User: The target is 3197_t:CDS:1, from Glomeromycetes, possibly just one domain of it: MSYYNVLAQRIVSTSTYDDITLSIVQNYLGYYYIKVFEVKLMRVTIIDPFTVPNVNEVINFQNGSTVSPNCFILFRREVQTRISDKGLRIGRTTLSKLSSAIWKDLRDNEPNLVNSFKTVANNAKRIFCGRGLRFRHVRGSRIR

The starting nanobody is: EVQLVESGGGLVQAGGSLRLSCVASGIILEGSFLAWYRQPPGNERDWVATIWREKTTYADSVKGRFTVSRDNAKNTLYLQMNSLEPEDTATYYCWDLNVEIWGQGTLVTVSS

The two are predicted to dock like this:
Amino acid sequence: MSYYNVLAQRIVSTSTYDDITLSIVQNYLGYYYIKVFEVKLMRVTIIDPFTVPNVNEVINFQNGSTVSPNCFILFRREVQTRISDKGLRIGRTTLSKLSSAIWKDLRDNEPNLVNSFKTVANNAKRIFCGRGLRFRHVRGSRIR
Amino acid sequence: EVQLVESGGGLVQAGGSLRLSCVASGIILEGSFLAWYRQPPGNERDWVATIWREKTTYADSVKGRFTVSRDNAKNTLYLQMNSLEPEDTATYYCWDLNVEIWGQGTLVTVSS
């Protein structure tokens, strides 16, 4: 039962907009990758590895903000950052539309990956709210 | 060994129709991102259409005239070409993103 070669990957989700195809692919070891296919150029760029950001990365992004990003915003930022780090020049609107379509598909078809982003978003939100509670405790808890 | 083999090309009058086939061996096309391209004589390859699951996209020049489809039981990708024009003359290729391979092509000639 090995008619699939080891280079064949499972396409988890894909979307095409403005002649750019963005795909989330999973290899046989379970690692997630991003493939960007520029349809008119017939060029494939592989962005390895695709990972969920850790809580500290999310908190550092929030410097000065009063709102913690939700799980989709974290996903979109991660996709955008990895594509930009590869030097690909993809329009912001195009990338946003691709990310949104893929996120919808992932919610239906890849709940473990989506839950990983939800967990990080929730943990970051809890730490962000704890900073506010810390100021309250400093004021009130040390009466002689 | 993984192969894609195109067929169904030929000579057809303007306004006519053809259906191209791309038969895969060594892989299962269900679940693949598949595309049709064409290369007009003396020109670069142009994108024609894509299909993944039930989602299809088309180049503006073929929208409404061409339809891409897949028969999973026959492991075959199709391109139905209607209302053919002389500018549709090209060698047509299928392509699979999962394994990043091309077929050998099938020639379509549309006479005026």

Where does it sit?

Model: It lies across the target's strands, around Ile11, Thr14, Thr21, Lys35, Phe37, Met42 and Val44, and reaches helical residues such as Val39 and Asp105. All three CDR loops and part of the framework take part. Numbering is sequential along each chain. The structures are predictions, and each edit's effect is inferred from how a model judges the interface, with nothing measured.

User: The first round is I27T/S32N, in CDR1. Ile27 has no steady contact, and Ser32 grazes target Ile11. What happens?

Model: The pair is expected to reduce affinity, and the complex can't be placed reliably. These sparse contacts don't explain why. The starting design remains the parent sequence.

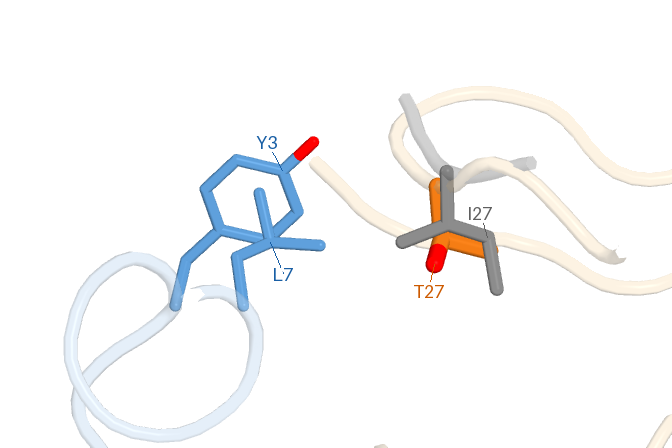
I27T near target Tyr3 and Leu7, with the old side chain gray, the new one orange and target residues blue. Only one of the repeated predictions is pictured each time, with dashes for its possible hydrogen bonds; the text counts only contacts that most of the models share.

User: What about V99A/E100V in CDR3? Val99 brushes target Asn5, while Glu100 forms a salt bridge with target Lys35 and rests against Val44.

Model: Computed binding goes down, with no dependable pose. Valine can't pair with lysine's charge, a plausible cost, though the two edits aren't separated.

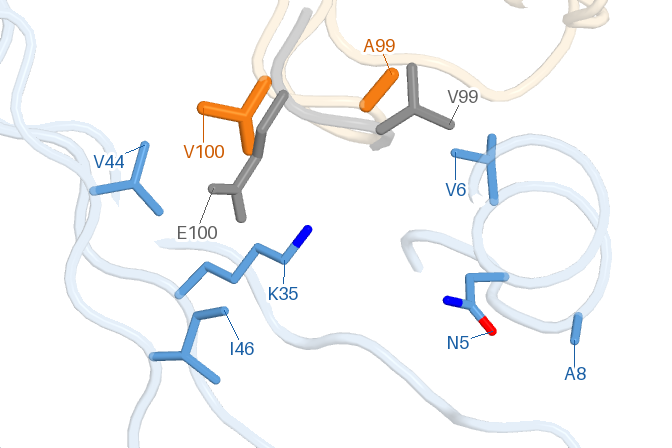
V99A/E100V with target Asn5, Lys35 and Val44.

User: And N98L/V99Y? Asn98 lies against target Ile11, and Val99 has only that touch on Asn5.

Model: This is expected to enhance affinity greatly, and it becomes the parent sequence. Leu98 contacts target Gln9 and Ile11 and makes a backbone hydrogen bond to Lys35, which binder Leu97 now also leans on. Tyr99 meets target Val6 and hydrogen-bonds to its backbone. Leucine probably suits the nonpolar Ile11 better than asparagine does, but this round can't divide the credit.

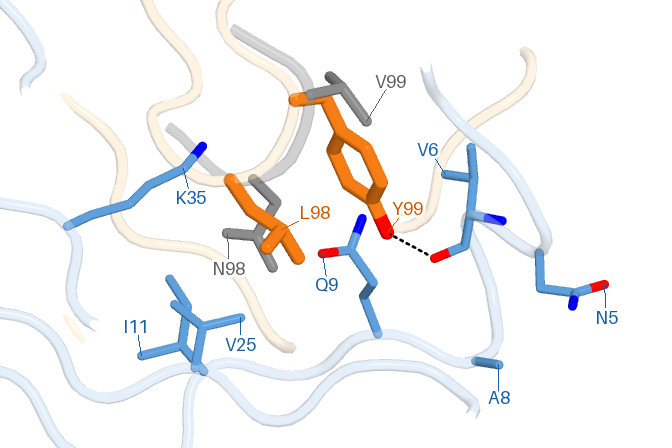
N98L/V99Y with target Val6, Gln9, Ile11 and Lys35.

User: What does Y99H do, replacing the tyrosine that holds target Val6?

Model: It is computed to be strongly unfavorable. His99 only skims target Asn5. Binder Phe33 loses target Phe37, binder Tyr37 loses Val39 and Met42, and binder Arg53 nears the like-charged target Arg10. The smaller, more polar ring seems to unsettle the wider interface.

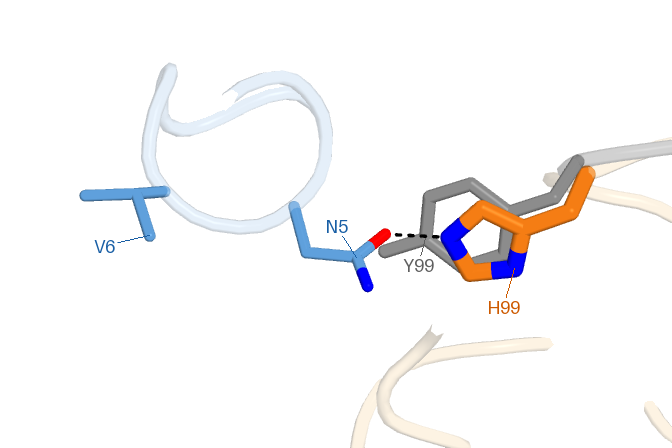
Y99H with target Asn5 and Val6.

User: Next is G26L/W52S. Gly26 in CDR1 makes no lasting contact, and Trp52 in CDR2 covers target Ile11, Ser13 and Thr14.

Model: Computed binding goes up, and both edits join the parent sequence. Leu26 stays off the target, and Ser52 just reaches target Thr14. Binder Arg53 loses a hydrogen bond to target Val12, but binder Trp47 gains target Lys40, Thr50 gains Val39, and Glu54 hydrogen-bonds to Ser15. Removing the bulky ring may let CDR2 settle differently, although Leu26 could also contribute.

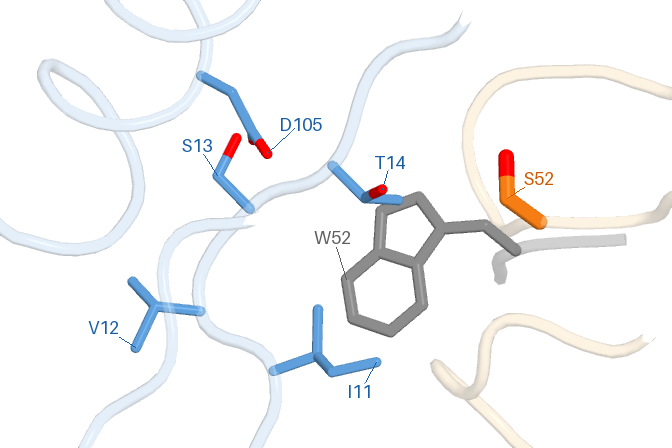
W52S with target Ile11, Ser13 and Thr14.

User: How does S52D/L98N fare? Ser52 grazes target Thr14. Leu98 sits among target Gln9, Arg10, Ile11 and Val25, with its backbone bonded to Lys35.

Model: A large reduction in affinity is expected, and no trustworthy pose emerges. Giving up leucine's nonpolar contact could be responsible, as could the new charge at 52.

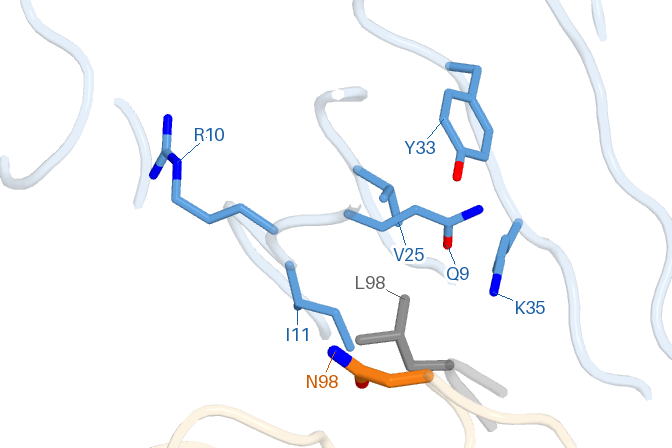
The L98N part of the pair, with target Gln9, Ile11, Val25 and Lys35.

User: And L34H/E54D? Leu34 has no steady contact, while Glu54 hydrogen-bonds to target Ser15 and the Thr16 backbone.

Model: Computed binding is essentially unchanged, so the parent sequence stays. Neither new residue holds the target, and binder Lys55 stops resting against target Thr16. Either Glu54's bonds are dispensable or His34 offsets their loss.

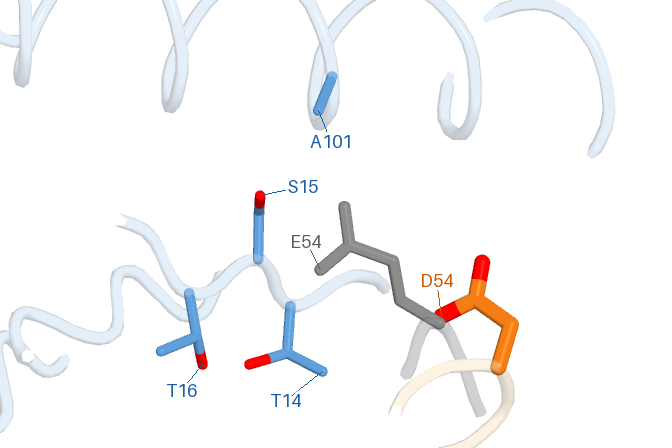
The E54D part of the pair, with target Thr14, Ser15 and Thr16.

User: What about L98F, in leucine's spot by target Ile11 and Val25?

Model: It is computed to be highly unfavorable, leaving the binder's placement uncertain. Being hydrophobic is apparently not enough here: a broad, rigid ring may not fit where leucine does.

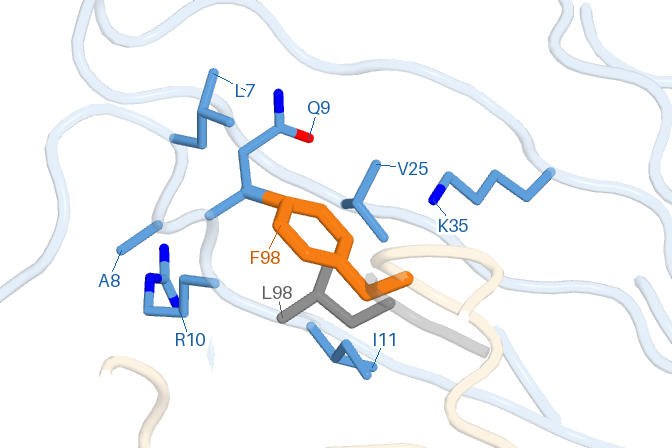
L98F with target Gln9, Ile11, Val25 and Lys35.

User: Then Y99F? In the current parent sequence, Tyr99 only brushes target Gln9.

Model: That is expected to reduce affinity. Phe99 lies against target Leu7, and binder Glu54 loses its bond to target Thr16. Only the hydroxyl is removed, so it seems to matter, though Tyr99 shows no steady hydrogen bond here to explain why.

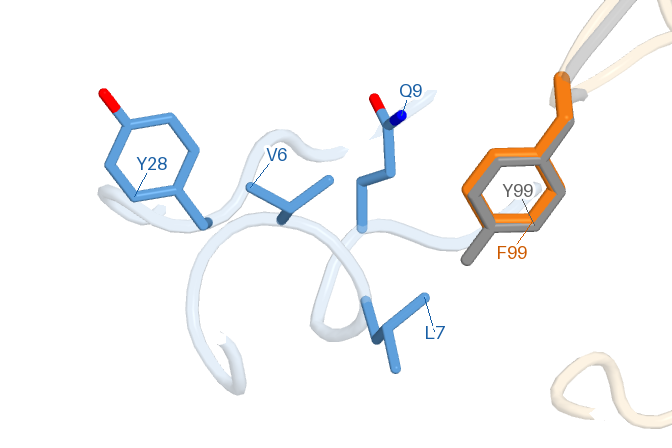
Y99F with target Val6, Leu7 and Gln9.

User: What does L34N do? Leu34 still has no lasting contact with the target.

Model: It is computed to be favorable and enters the parent sequence. Asn34 doesn't touch the target either, but binder Glu100 now nestles against target Lys35. Any benefit is presumably indirect, perhaps through the way the loops are supported.

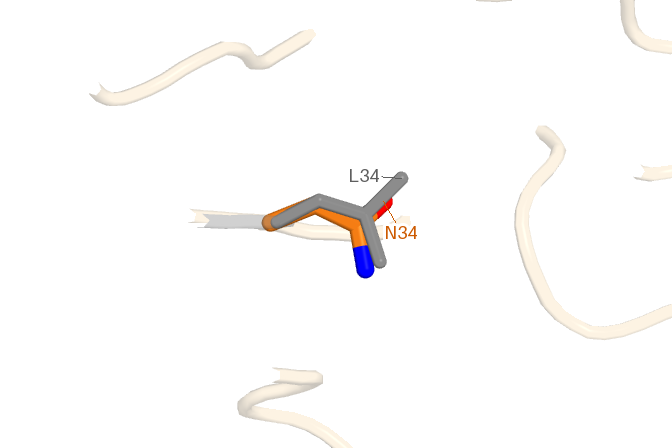
L34N, with no target residue close enough to draw.

User: And L98M? Leu98 contacts target Gln9, Arg10 and Ile11, and keeps its backbone bond to Lys35.

Model: Computed binding drops sharply. Met98 retains all of those and adds target Val25, so local contacts don't explain the loss. Farther off, binder Trp47, Thr50 and Glu54 lose contacts with target Lys40, Val39 and Ser15, respectively. Leucine's branched shape may help set the angle of the whole nanobody.

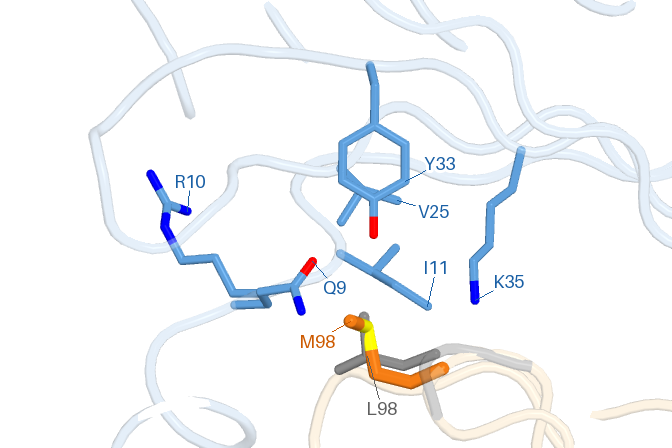
L98M with target Gln9, Arg10, Ile11 and Val25.

User: How about Y99V, with Tyr99 now resting against target Gln9?

Model: Affinity is expected to fall. Val99 contacts target Val6, while binder Glu54 lets go of target Ser15 and Thr16. This reversion suggests that tyrosine contributed to the earlier N98L/V99Y gain.

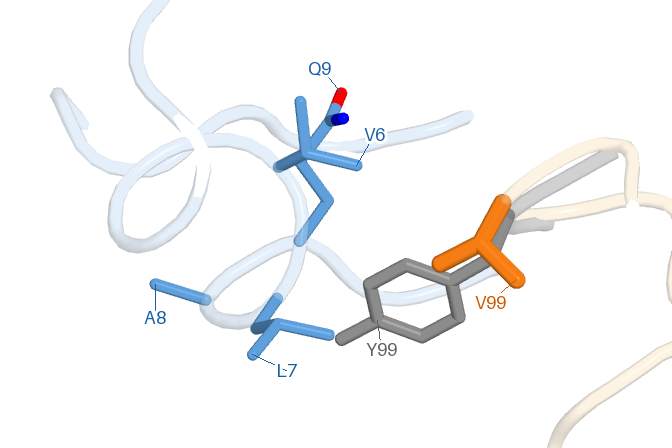
Y99V with target Val6 and Gln9.

User: What of Y99N/E100D? Tyr99 touches target Gln9, and Glu100 has its salt bridge to Lys35 and contact with Val44.

Model: The pair is computed to be very unfavorable, and the model finds no convincing arrangement. Aspartate keeps the charge but has less reach, and asparagine lacks the ring. Either might be the cause.

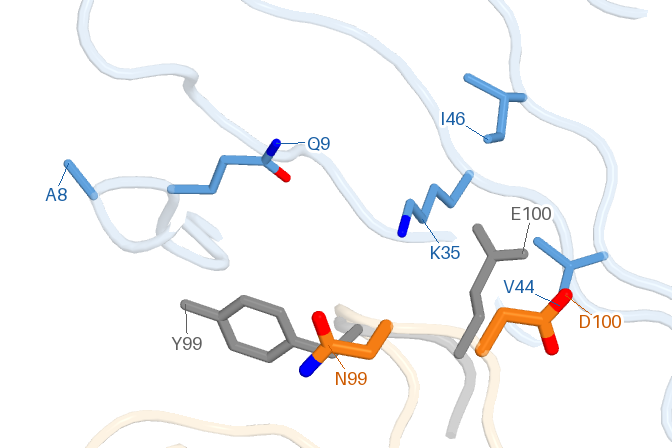
Y99N/E100D with target Gln9, Lys35 and Val44.

User: And R53K/L98N? Arg53 lightly touches target Val12, Asp105 and Asn109, and Leu98 lies along target Gln9, Arg10 and Ile11.

Model: Computed binding goes far down. Lys53 gains a salt bridge with target Asp105 and a bond to the Thr14 backbone. Asn98 makes backbone bonds to target Gln9 and Lys35 and still touches Ile11, but binder Glu54 loses target Ser15 and Thr16. The new polar bonds may not make up for leucine's fit, though Lys53 could share the blame.

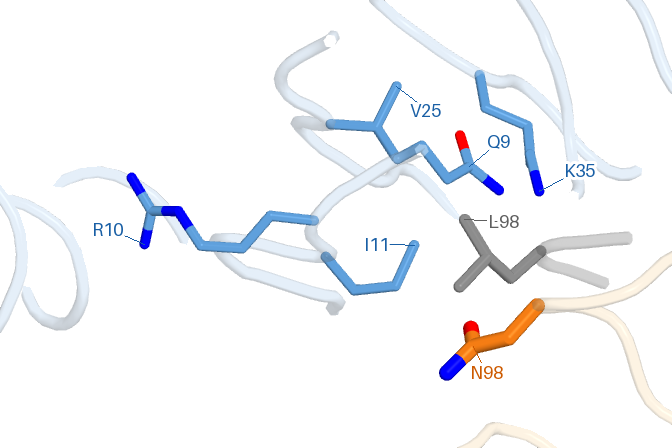
The L98N part of the pair, with target Gln9, Ile11 and Lys35.

User: What does E54G do, given Glu54's hydrogen bonds to target Ser15 and Thr16?

Model: It is expected to reduce affinity. Gly54 has no steady contact, binder Lys55 loses target Thr16, and binder Thr50 loses target Val39. Asp54 also gave up Glu54's bonds, in a pair with no net cost, so glycine's flexibility may be part of the problem.

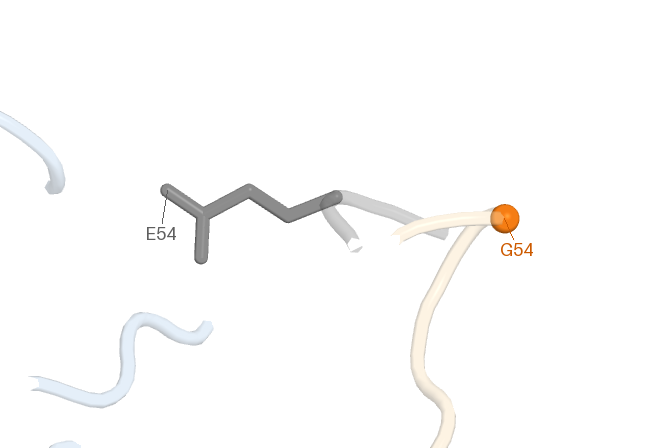
E54G, with the old binder laid onto the new pose and no target residue close enough to draw.

User: What about F33I? Phe33, in CDR1, lies against target Thr21 and Phe37.

Model: The edit is computed to be strongly unfavorable. Ile33 meets target Ile11 and Thr14 instead, while binder Thr50 loses target Val39 and Glu54 loses Ser15. A flat aromatic ring probably suits the Thr21 and Phe37 surface better than a branched chain does.

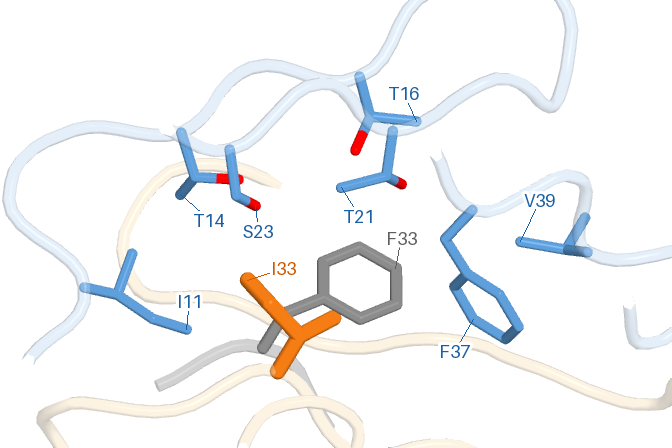
F33I with target Ile11, Thr14, Thr21 and Phe37.

User: And F33S/S52K, changing that same phenylalanine and the serine that skims target Thr14?

Model: Expected affinity falls steeply, and the pose is unresolved. Serine can't cover the surface the ring did, and lysine adds length and charge at 52, but their effects can't be told apart.

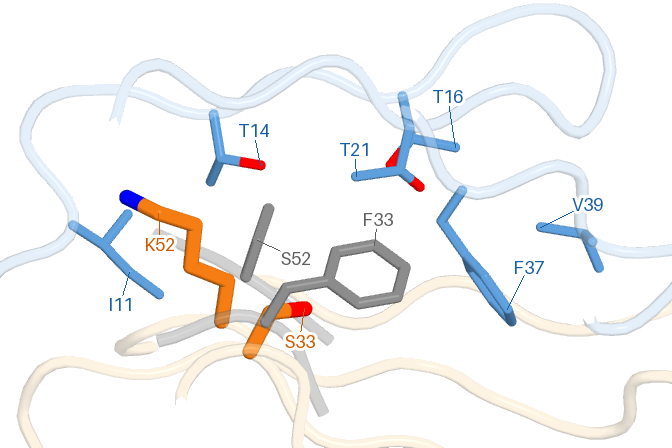
F33S/S52K with target Thr14, Thr21 and Phe37.

User: How does F33H/Y99N do? Phe33 contacts target Thr21 and Phe37, and Tyr99 contacts Gln9.

Model: Computed binding goes down heavily, with no reliable docking. Both positions trade a large aromatic side chain for a smaller, more polar one. The result fits the single edits at each, without showing which matters more.

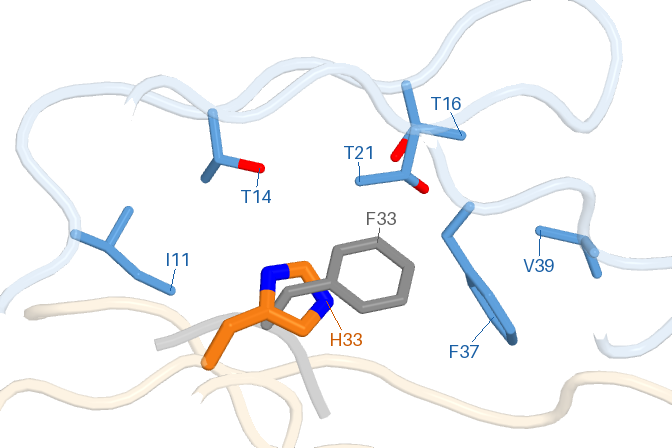
The F33H part of the pair, with target Thr21 and Phe37.

User: Which design comes out best overall?

Model: The one carrying G26L/L34N/W52S/N98L/V99Y. It has a confidently predicted interface and is expected to bind much more strongly than the start: EVQLVESGGGLVQAGGSLRLSCVASLIILEGSFNAWYRQPPGNERDWVATISREKTTYADSVKGRFTVSRDNAKNTLYLQMNSLEPEDTATYYCWDLLYEIWGQGTLVTVSS

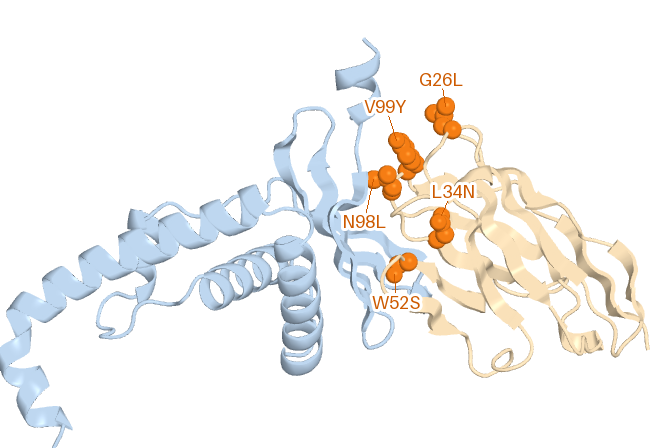
The whole final complex, with the target pale blue, the binder pale orange and side chains that differ from the start as orange spheres.

User: So what does this target want from a binder?

Model: The predictions favor a CDR3 fitted closely to the target's strands. Binder Leu97 and Leu98 make backbone bonds to target Lys35, with Leu97 covering Phe37 and Val44, and Leu98 covering Gln9 to Ile11. Position 98 appears to need leucine's particular shape, and tyrosine does best among the residues tried at 99. Glu100 pairs with target Lys35, though it is never edited alone.

In CDR1, they favor phenylalanine at 33, against target Thr21 and Phe37, and asparagine over leucine at 34. In CDR2, they favor Glu54 over glycine beside target Ser15 and Thr16, and a small serine at 52, with the caveat that it arrives together with Leu26. Framework Tyr37, Arg45, Trp47 and Trp102 cover target Val39, Lys40 and Met42, but go untested.

The predictions argue against phenylalanine or methionine at 98, losing the aromatic side chains at 33 and 99, and, less certainly, asparagine at 98 or a charge at 52. A new local contact is no guarantee of a computed gain, especially when contacts elsewhere slip away.